# Mutating a nanobody against a Caulobacteraceae DUF3617 protein

The target was a DUF3617 family protein from Caulobacteraceae, possibly just one domain of it. The site in question was a patch of beta strands with an adjoining loop. The binder was a 117-residue nanobody (VHH), numbered here sequentially along the chain rather than by an antibody scheme.

Target sequence: MRAAVLLLPLLLLAACDGKASAAKFRARQAAIDPPHLWSVEIVPAVAGVKPVTVCADSRIAKGLARPAVTAGDAFCRPMGKEVVSGGTRIQRCDLNGETWVTTAAVTGDLTRDFTAVQSATPVSGAQGYRQARRYQRLGDCPEGWNVGDSTDQQGRKVKGQSGLLAMIAG

Starting nanobody: QVQLQESGGGLVQPGGSLRLSCAASGSISSTSVWGWYRQAPGKQREPVAISIGGGSTDYAEPVKGRFTISRDNAQNKVYLQMNSLKPEDTAVYYCWLLRGGSTSASWGQGTQVTVSS

This is the structural model for those sequences.
Amino acid sequence: MRAAVLLLPLLLLAACDGKASAAKFRARQAAIDPPHLWSVEIVPAVAGVKPVTVCADSRIAKGLARPAVTAGDAFCRPMGKEVVSGGTRIQRCDLNGETWVTTAAVTGDLTRDFTAVQSATPVSGAQGYRQARRYQRLGDCPEGWNVGDSTDQQGRKVKGQSGLLAMIAG
Amino acid sequence: QVQLQESGGGLVQPGGSLRLSCAASGSISSTSVWGWYRQAPGKQREPVAISIGGGSTDYAEPVKGRFTISRDNAQNKVYLQMNSLKPEDTAVYYCWLLRGGSTSASWGQGTQVTVSS
């Protein structure tokens, strides 16, 4: 069983009236919420797992700070209230009919350089996981990149966050 | 490895009360999550109550308003006050603990609660 992170929440507002209108919407959105290129790395380093990059607007960056708990295509759906204690967010959720307890904590500067530590543990007593990821803002997204684009483990551009998901899932 | 020991179970008449306790063998931080589960004969184990650090609690619908979970972090204990007990509350009750930072929960061995006239 491999824990996997996050959906790509980027809802492309499919062009209502054509490609020119879609480009205008993206340009307006970028002016309001400029995206940045972020590096993402597992800490401490895991052999064979390289840092990746992702072009993230504020919505995606916010999701990086609170990565989803997933199994395959299923997401852990929150149950009850989230609690914050000592800077740690604690949430019970349902994943494929099983209750999990998740924690998330972030340290550092959410706009430039932060570390997110997540744990997720099934209530059944089966083994859960804990992972820390460091995110560093590198600057502007490369020319030709759309919000959500990332690199894979070989440093090649991929559409959407699939490079990020592969690194996080292992 | 944290060990958990429940106590306070027993036989009680409908409408009665019991208070369950669970003690942990190690030091327990405020970020730990405690819970109570129960398993009636022939049924799956089901959640009853959960206490998340900072005093937040949640309950299964059949016990809301009748059961109260509480914790004493200084003594490494969790409690379940069970009032207005019904025959359908008859089960083995288990405490459950996830220590802050752990990836593996601990379970107690269970204590029997029997509600019958």

All structures and outcomes below were computed, and none was confirmed by experiment. Each design added a mutation to the best one so far, the current lead, and was compared with it. The first lead was the starting nanobody, which had no reliable predicted pose.

## 1. I50E

Binder I50 sat in CDR2, and without a reliable starting pose it had no contacts to assign. With I50E, the binder was predicted to grip the target better, and this became the current lead.

A defined complex emerged, with E50 lying against target R92 and forming a salt bridge. A carboxylate complements arginine's positive charge as isoleucine cannot, which probably helped fix the nanobody's orientation.

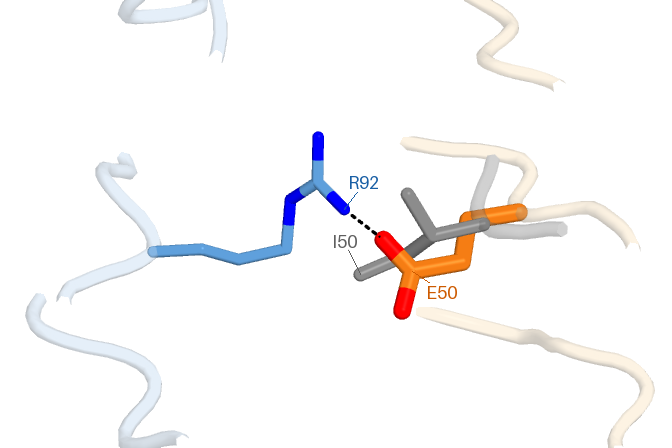
I50E beside target R92, with the old side chain in gray, the new one in orange and target residues in blue. These views use one predicted model apiece and draw its polar contacts as dashes; the text goes by what most predictions agree on, which may be fewer bonds.

## 2. A105P

Binder A105, in CDR3, only grazed target T121, P122, V123 and G125. The short version for A105P: likely much worse binding.

The variant could not be placed reliably on the target. Proline restricts the backbone and removes its amide hydrogen, so it may have disturbed the shape of CDR3. Light contact did not make this position free to change.

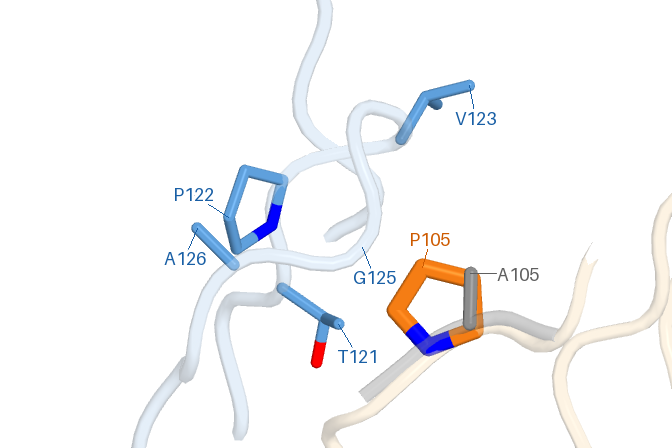
A105P overlaid on the earlier design's pose, with target T121, P122, V123, G125 and A126.

## 3. I52L

In CDR2, binder I52 rested on target V83 and I90, a hydrophobic spot on the strands. The I52L variant was predicted to bind far less tightly than the current lead.

No dependable pose remained. Leucine is the same size as isoleucine but branches one carbon farther out, so the spot seemed to need a particular shape as well as a nonpolar partner.

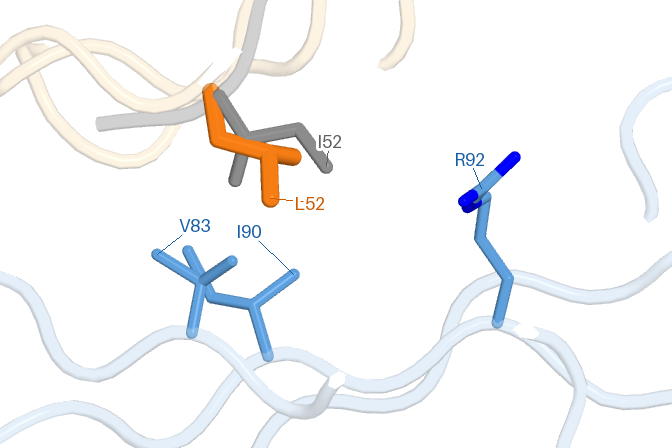
I52L overlaid on the earlier design's pose, near target V83, I90 and R92.

## 4. L98R

Binder L98, in CDR3, packed against target V101 and T121. Relative to the current lead, L98R greatly weakened the predicted association.

The modelled complex became uncertain. Arginine would put a long, charged side chain against valine and threonine, neither of which can neutralize it, a likely poor trade for hydrophobic packing.

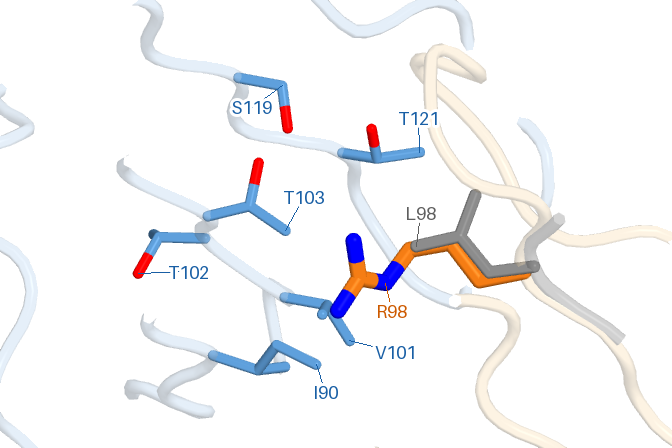
L98R overlaid on the earlier design's pose, among target I90, V101, T103, S119 and T121.

## 5. S104T

Binder S104, also in CDR3, brushed target T121, G125 and A126. Under S104T, interaction with the target was expected to be disfavored.

This variant also lacked a reliable pose. Threonine keeps the hydroxyl but adds a methyl close to the backbone, which might have crowded the loop, although such faint contacts did not explain the loss.

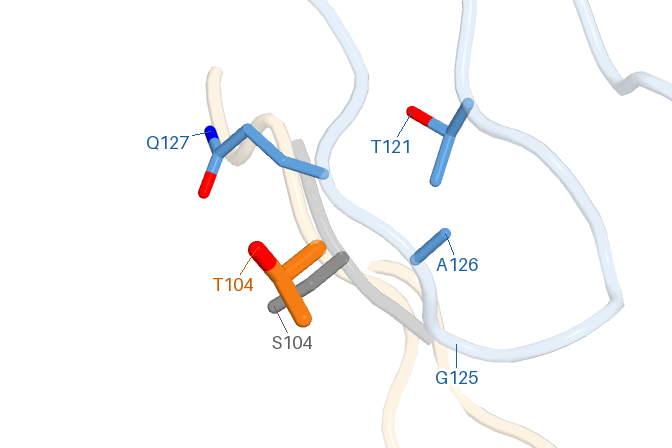
S104T with target T121, G125, A126 and Q127.

## 6. I52V

Binder I52 still lay on target V83 and I90 in the current lead. I52V came out as strongly affinity-lowering in the prediction.

The pose was no longer well defined. Valine keeps isoleucine's branching but is a carbon shorter. Taken with the leucine result, this suggested that the position needed both the reach and the shape of isoleucine.

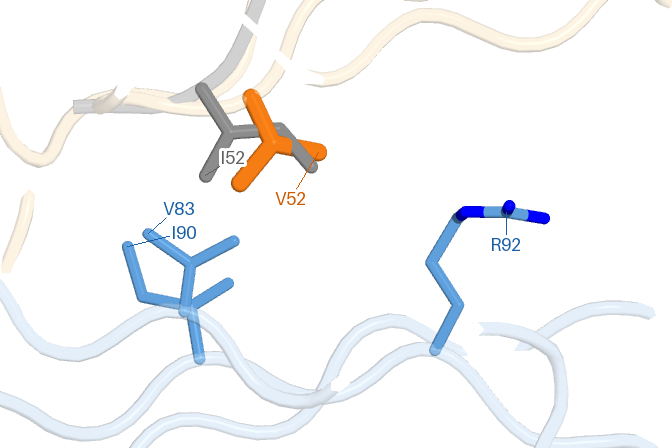
I52V near target V83, I90 and R92.

## 7. G101F

Binder G101, in CDR3, made only glancing contact with target R130. With G101F, the modelled grip on the target was far better, and the current lead became I50E+G101F.

F101 spread across target T88, T103, A104, A105, V117 and R130, while its backbone hydrogen-bonded to R130. Most of those residues have short side chains, which probably left room for a flat aromatic ring to cover surface that glycine could not reach.

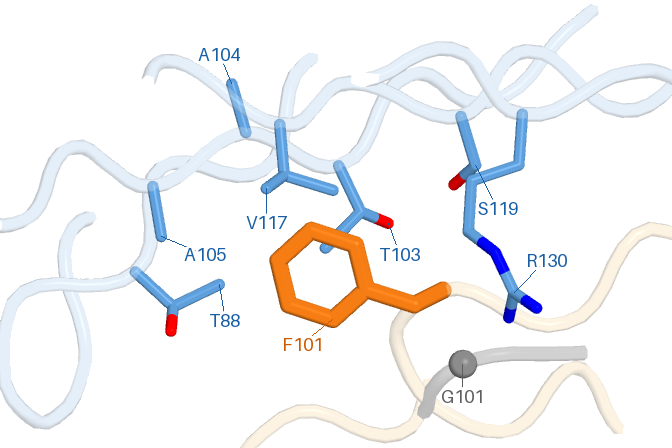
G101F among target T88, T103, A104, A105, V117, S119 and R130.

## 8. T103S

The binder's own T103, in CDR3, hydrogen-bonded to target Q127 through both side chain and backbone. It also paired backbone to backbone with target G128 and packed on G128, Y129 and R130. For T103S, the short answer was likely worse binding.

S103 kept the side-chain bond to Q127, the G128 pairing and the Y129 contact. The other packing and the backbone bond to Q127 disappeared, as did binder F101's bond to target R130. Threonine's methyl apparently helped seat this stretch of CDR3.

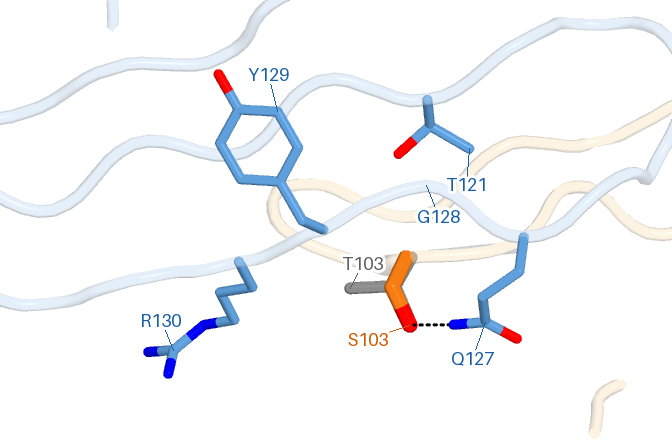
T103S with target T121, Q127, G128, Y129 and R130.

## 9. T103L

This mutation replaced the same binder threonine, with its hydrogen bonds and packing along target Q127 to R130. T103L was predicted to bind much less tightly than the current lead.

It gave no trustworthy pose. Leucine has no hydroxyl to offer Q127, and its larger nonpolar side chain may have fitted poorly where the two backbones met.

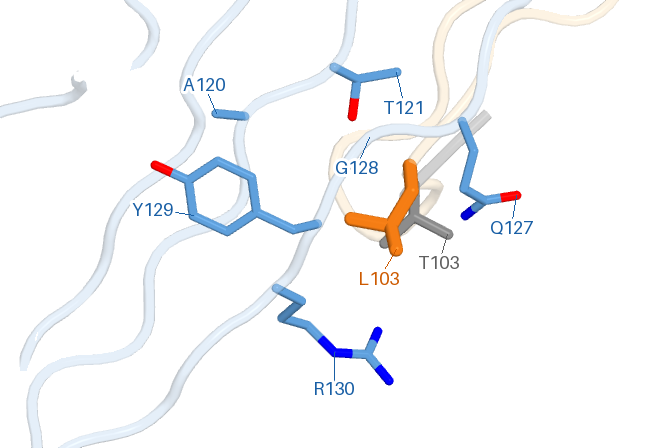
T103L overlaid on the earlier design's pose, with target T121, Q127, G128, Y129 and R130.

## 10. G54A

Binder G54, in CDR2, lay at the edge of the interface and just reached target S85. Compared with the current lead, G54A left the predicted association about the same.

A54 made no consistent contact with the target, so the added methyl seemed to be tolerated without contributing. The current lead kept glycine.

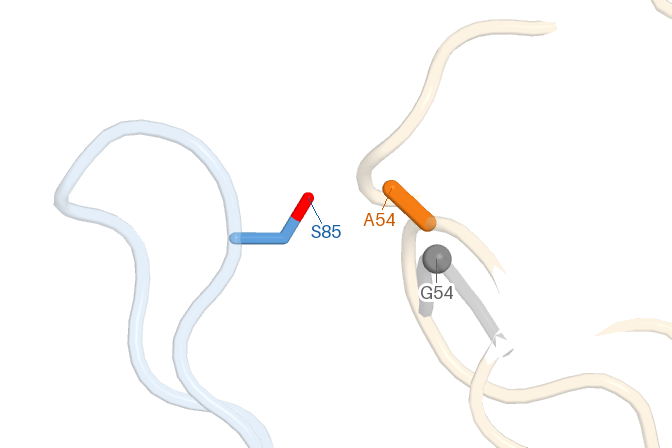
G54A beside target S85.

## 11. T31Y

Binder T31, in CDR1, sat against target T88. With T31Y in place, binding was computed to be heavily disfavored.

The nanobody no longer had a clear placement. Tyrosine may simply have been too large for a spot where threonine already reached the target, especially with binder F101 also resting on T88.

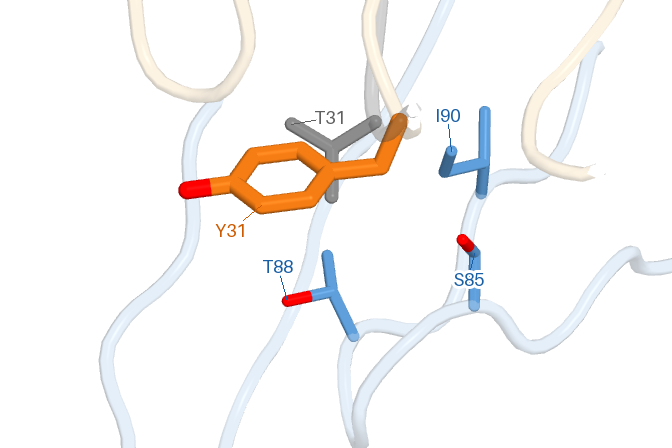
T31Y near target S85, T88 and I90.

## 12. D58K

Binder D58, in CDR2, packed against target R92 and formed a salt bridge with it, as binder E50 did. D58K was predicted to lower affinity sharply.

No reliable complex was found. The charge reversal removed an acidic partner and put a positive group near the arginine, probably turning attraction into repulsion.

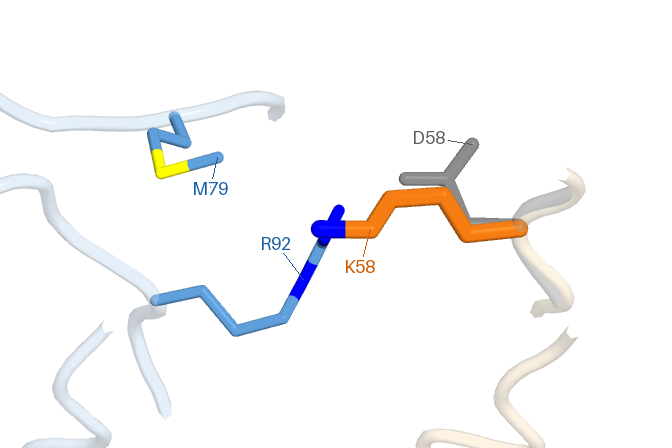
D58K overlaid on the earlier design's pose, with target M79 and R92.

## 13. F101I

Binder F101 covered target T88, T103, A104, A105, V117 and R130, with a backbone hydrogen bond to the last. With F101I, the binder was expected to hold the target far more poorly.

The pose became unreliable. Isoleucine is hydrophobic too, but its smaller, branched side chain presumably could not span the patch as a ring did.

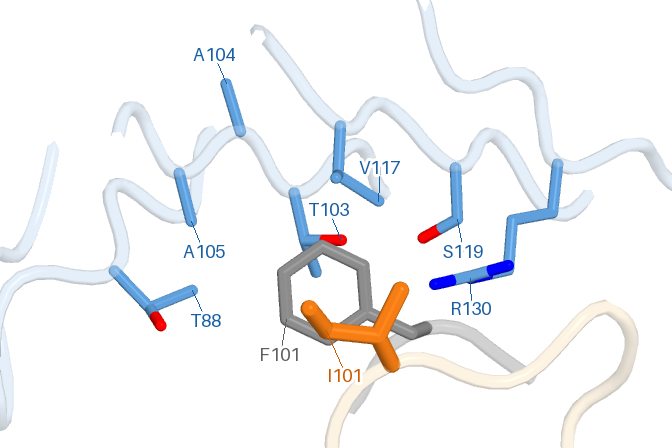
F101I among target T88, T103, A104, A105, V117 and R130.

## 14. T103V

Valine swapped the hydroxyl of binder T103 for a methyl, at the position that hydrogen-bonded to target Q127 and G128 and packed on G128 to R130. In brief, T103V meant much worse predicted binding.

V103 still paired with the G128 backbone and packed on Q127, G128 and Y129. It lost its hydrogen bonds to Q127 and its R130 contact, and binder F101's bond to R130 went too. Because valine nearly matches threonine in shape, this pointed to the hydroxyl as important.

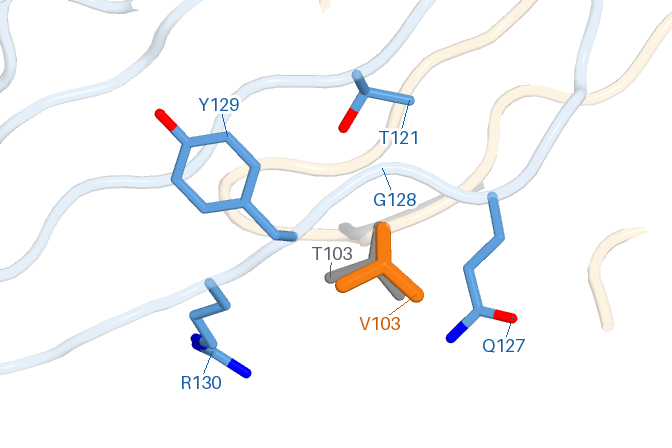
T103V with target T121, Q127, G128, Y129 and R130.

## 15. F101T

Here threonine replaced the binder's F101 ring, which lay on the strand patch around target A104 and V117. The F101T variant was modelled as binding far less tightly than the current lead.

It had no settled pose. A short, partly polar side chain likely left most of that surface uncovered.

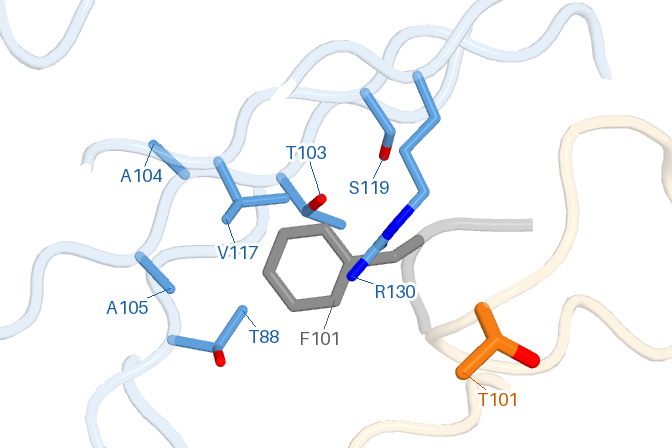
F101T among target T88, T103, A104, A105, V117 and R130.

## 16. L98I

Binder L98 was still resting on target V101 and T121. Relative to the current lead, L98I strengthened the predicted association, and I50E+L98I+G101F took over as the lead.

I98 kept those contacts and added target V123. Elsewhere, binder V33 now packed on target V101, and binder A105 on target V123. Moving the branch toward the backbone seemed to let the neighboring residues settle closer while keeping the nonpolar character that arginine had lacked.

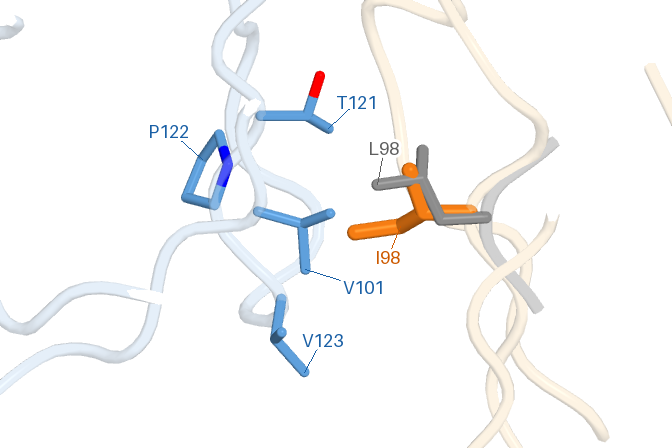
L98I with target V101, T121, P122 and V123.

## 17. F101V

In the new lead, binder F101 packed on target T88, T103, A104, A105 and V117, and its backbone bonded to R130. Under F101V, the interaction was predicted to be less favorable.

V101 in the binder touched only target R130, without the hydrogen bond. The loss fitted a need for a broad side chain here. It was milder than with isoleucine or threonine, but those were tested on a different lead, so valine was not necessarily the better substitute.

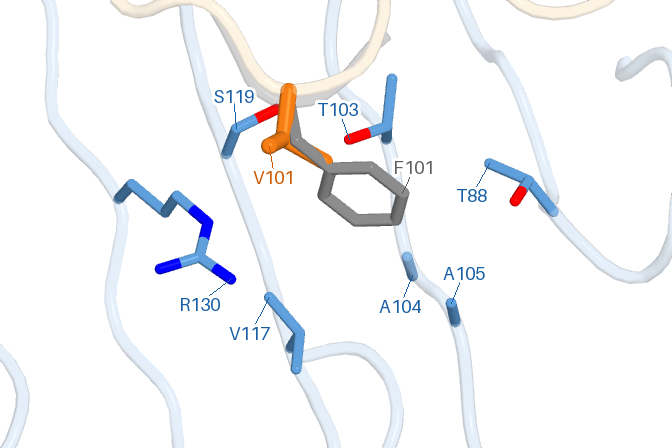
F101V among target T88, T103, A104, A105, V117 and R130.

## 18. T103H

Binder T103 had retained its hydrogen bonds to target Q127 and G128 and its packing from G128 to R130. The prediction classed T103H as affinity-lowering.

H103 kept only the G128 backbone pairing and the Y129 contact. Histidine can form hydrogen bonds, but its ring probably could not put a polar atom where threonine's hydroxyl had met Q127.

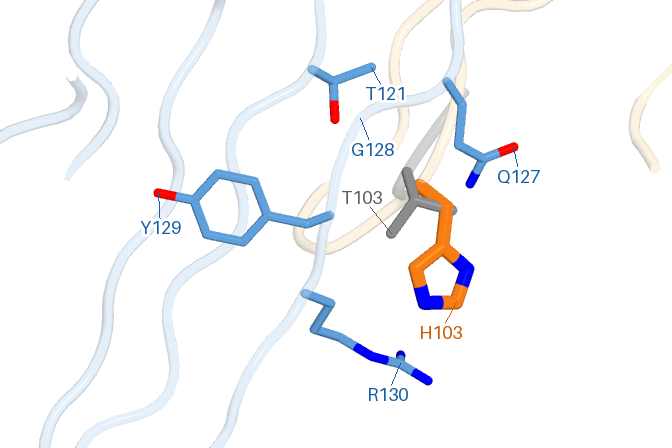
T103H with target T121, Q127, G128, Y129 and R130.

## What this target wants from a binder

The best design was I50E+L98I+G101F, with a confidently modelled interface and far better predicted binding than the starting nanobody.

Final sequence: QVQLQESGGGLVQPGGSLRLSCAASGSISSTSVWGWYRQAPGKQREPVAESIGGGSTDYAEPVKGRFTISRDNAQNKVYLQMNSLKPEDTAVYYCWLIRGFSTSASWGQGTQVTVSS

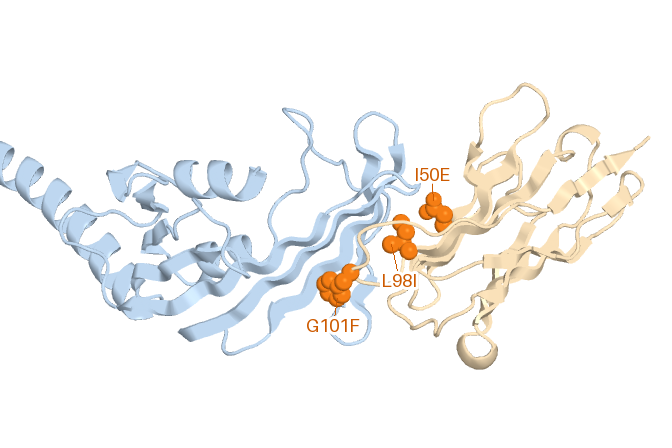
The final complex, with the target in pale blue, the binder in pale orange and side chains that differ from the start as orange spheres.

On the CDR2 side, the predictions favored acidic residues at binder positions 50 and 58, both paired with target R92. They also favored isoleucine at 52 against target V83 and I90, where even leucine and valine fared poorly.

In CDR3, they favored isoleucine at 98 against target V101, T121 and V123, and phenylalanine at 101 across the patch around target A104 and V117. Binder position 103 did best with threonine, whose hydroxyl and methyl both appeared to matter along target Q127 to R130.

Other modelled contacts were never tested by mutation. Binder Y37, W96 and W107 gathered around target V123, with W107 also hydrogen-bonding to its backbone. Binder S30 bonded to target S85, and the backbone of binder S102 to target T121.

The predictions argued against positive charge at binder positions 58 and 98, smaller side chains at 101, a bulky ring at 31, threonine at 104 and proline at 105. Only alanine at 54 made no evident difference. Overall, they favored matched charge around target R92 and closely fitted shapes elsewhere, since even conservative swaps often weakened the modelled binding.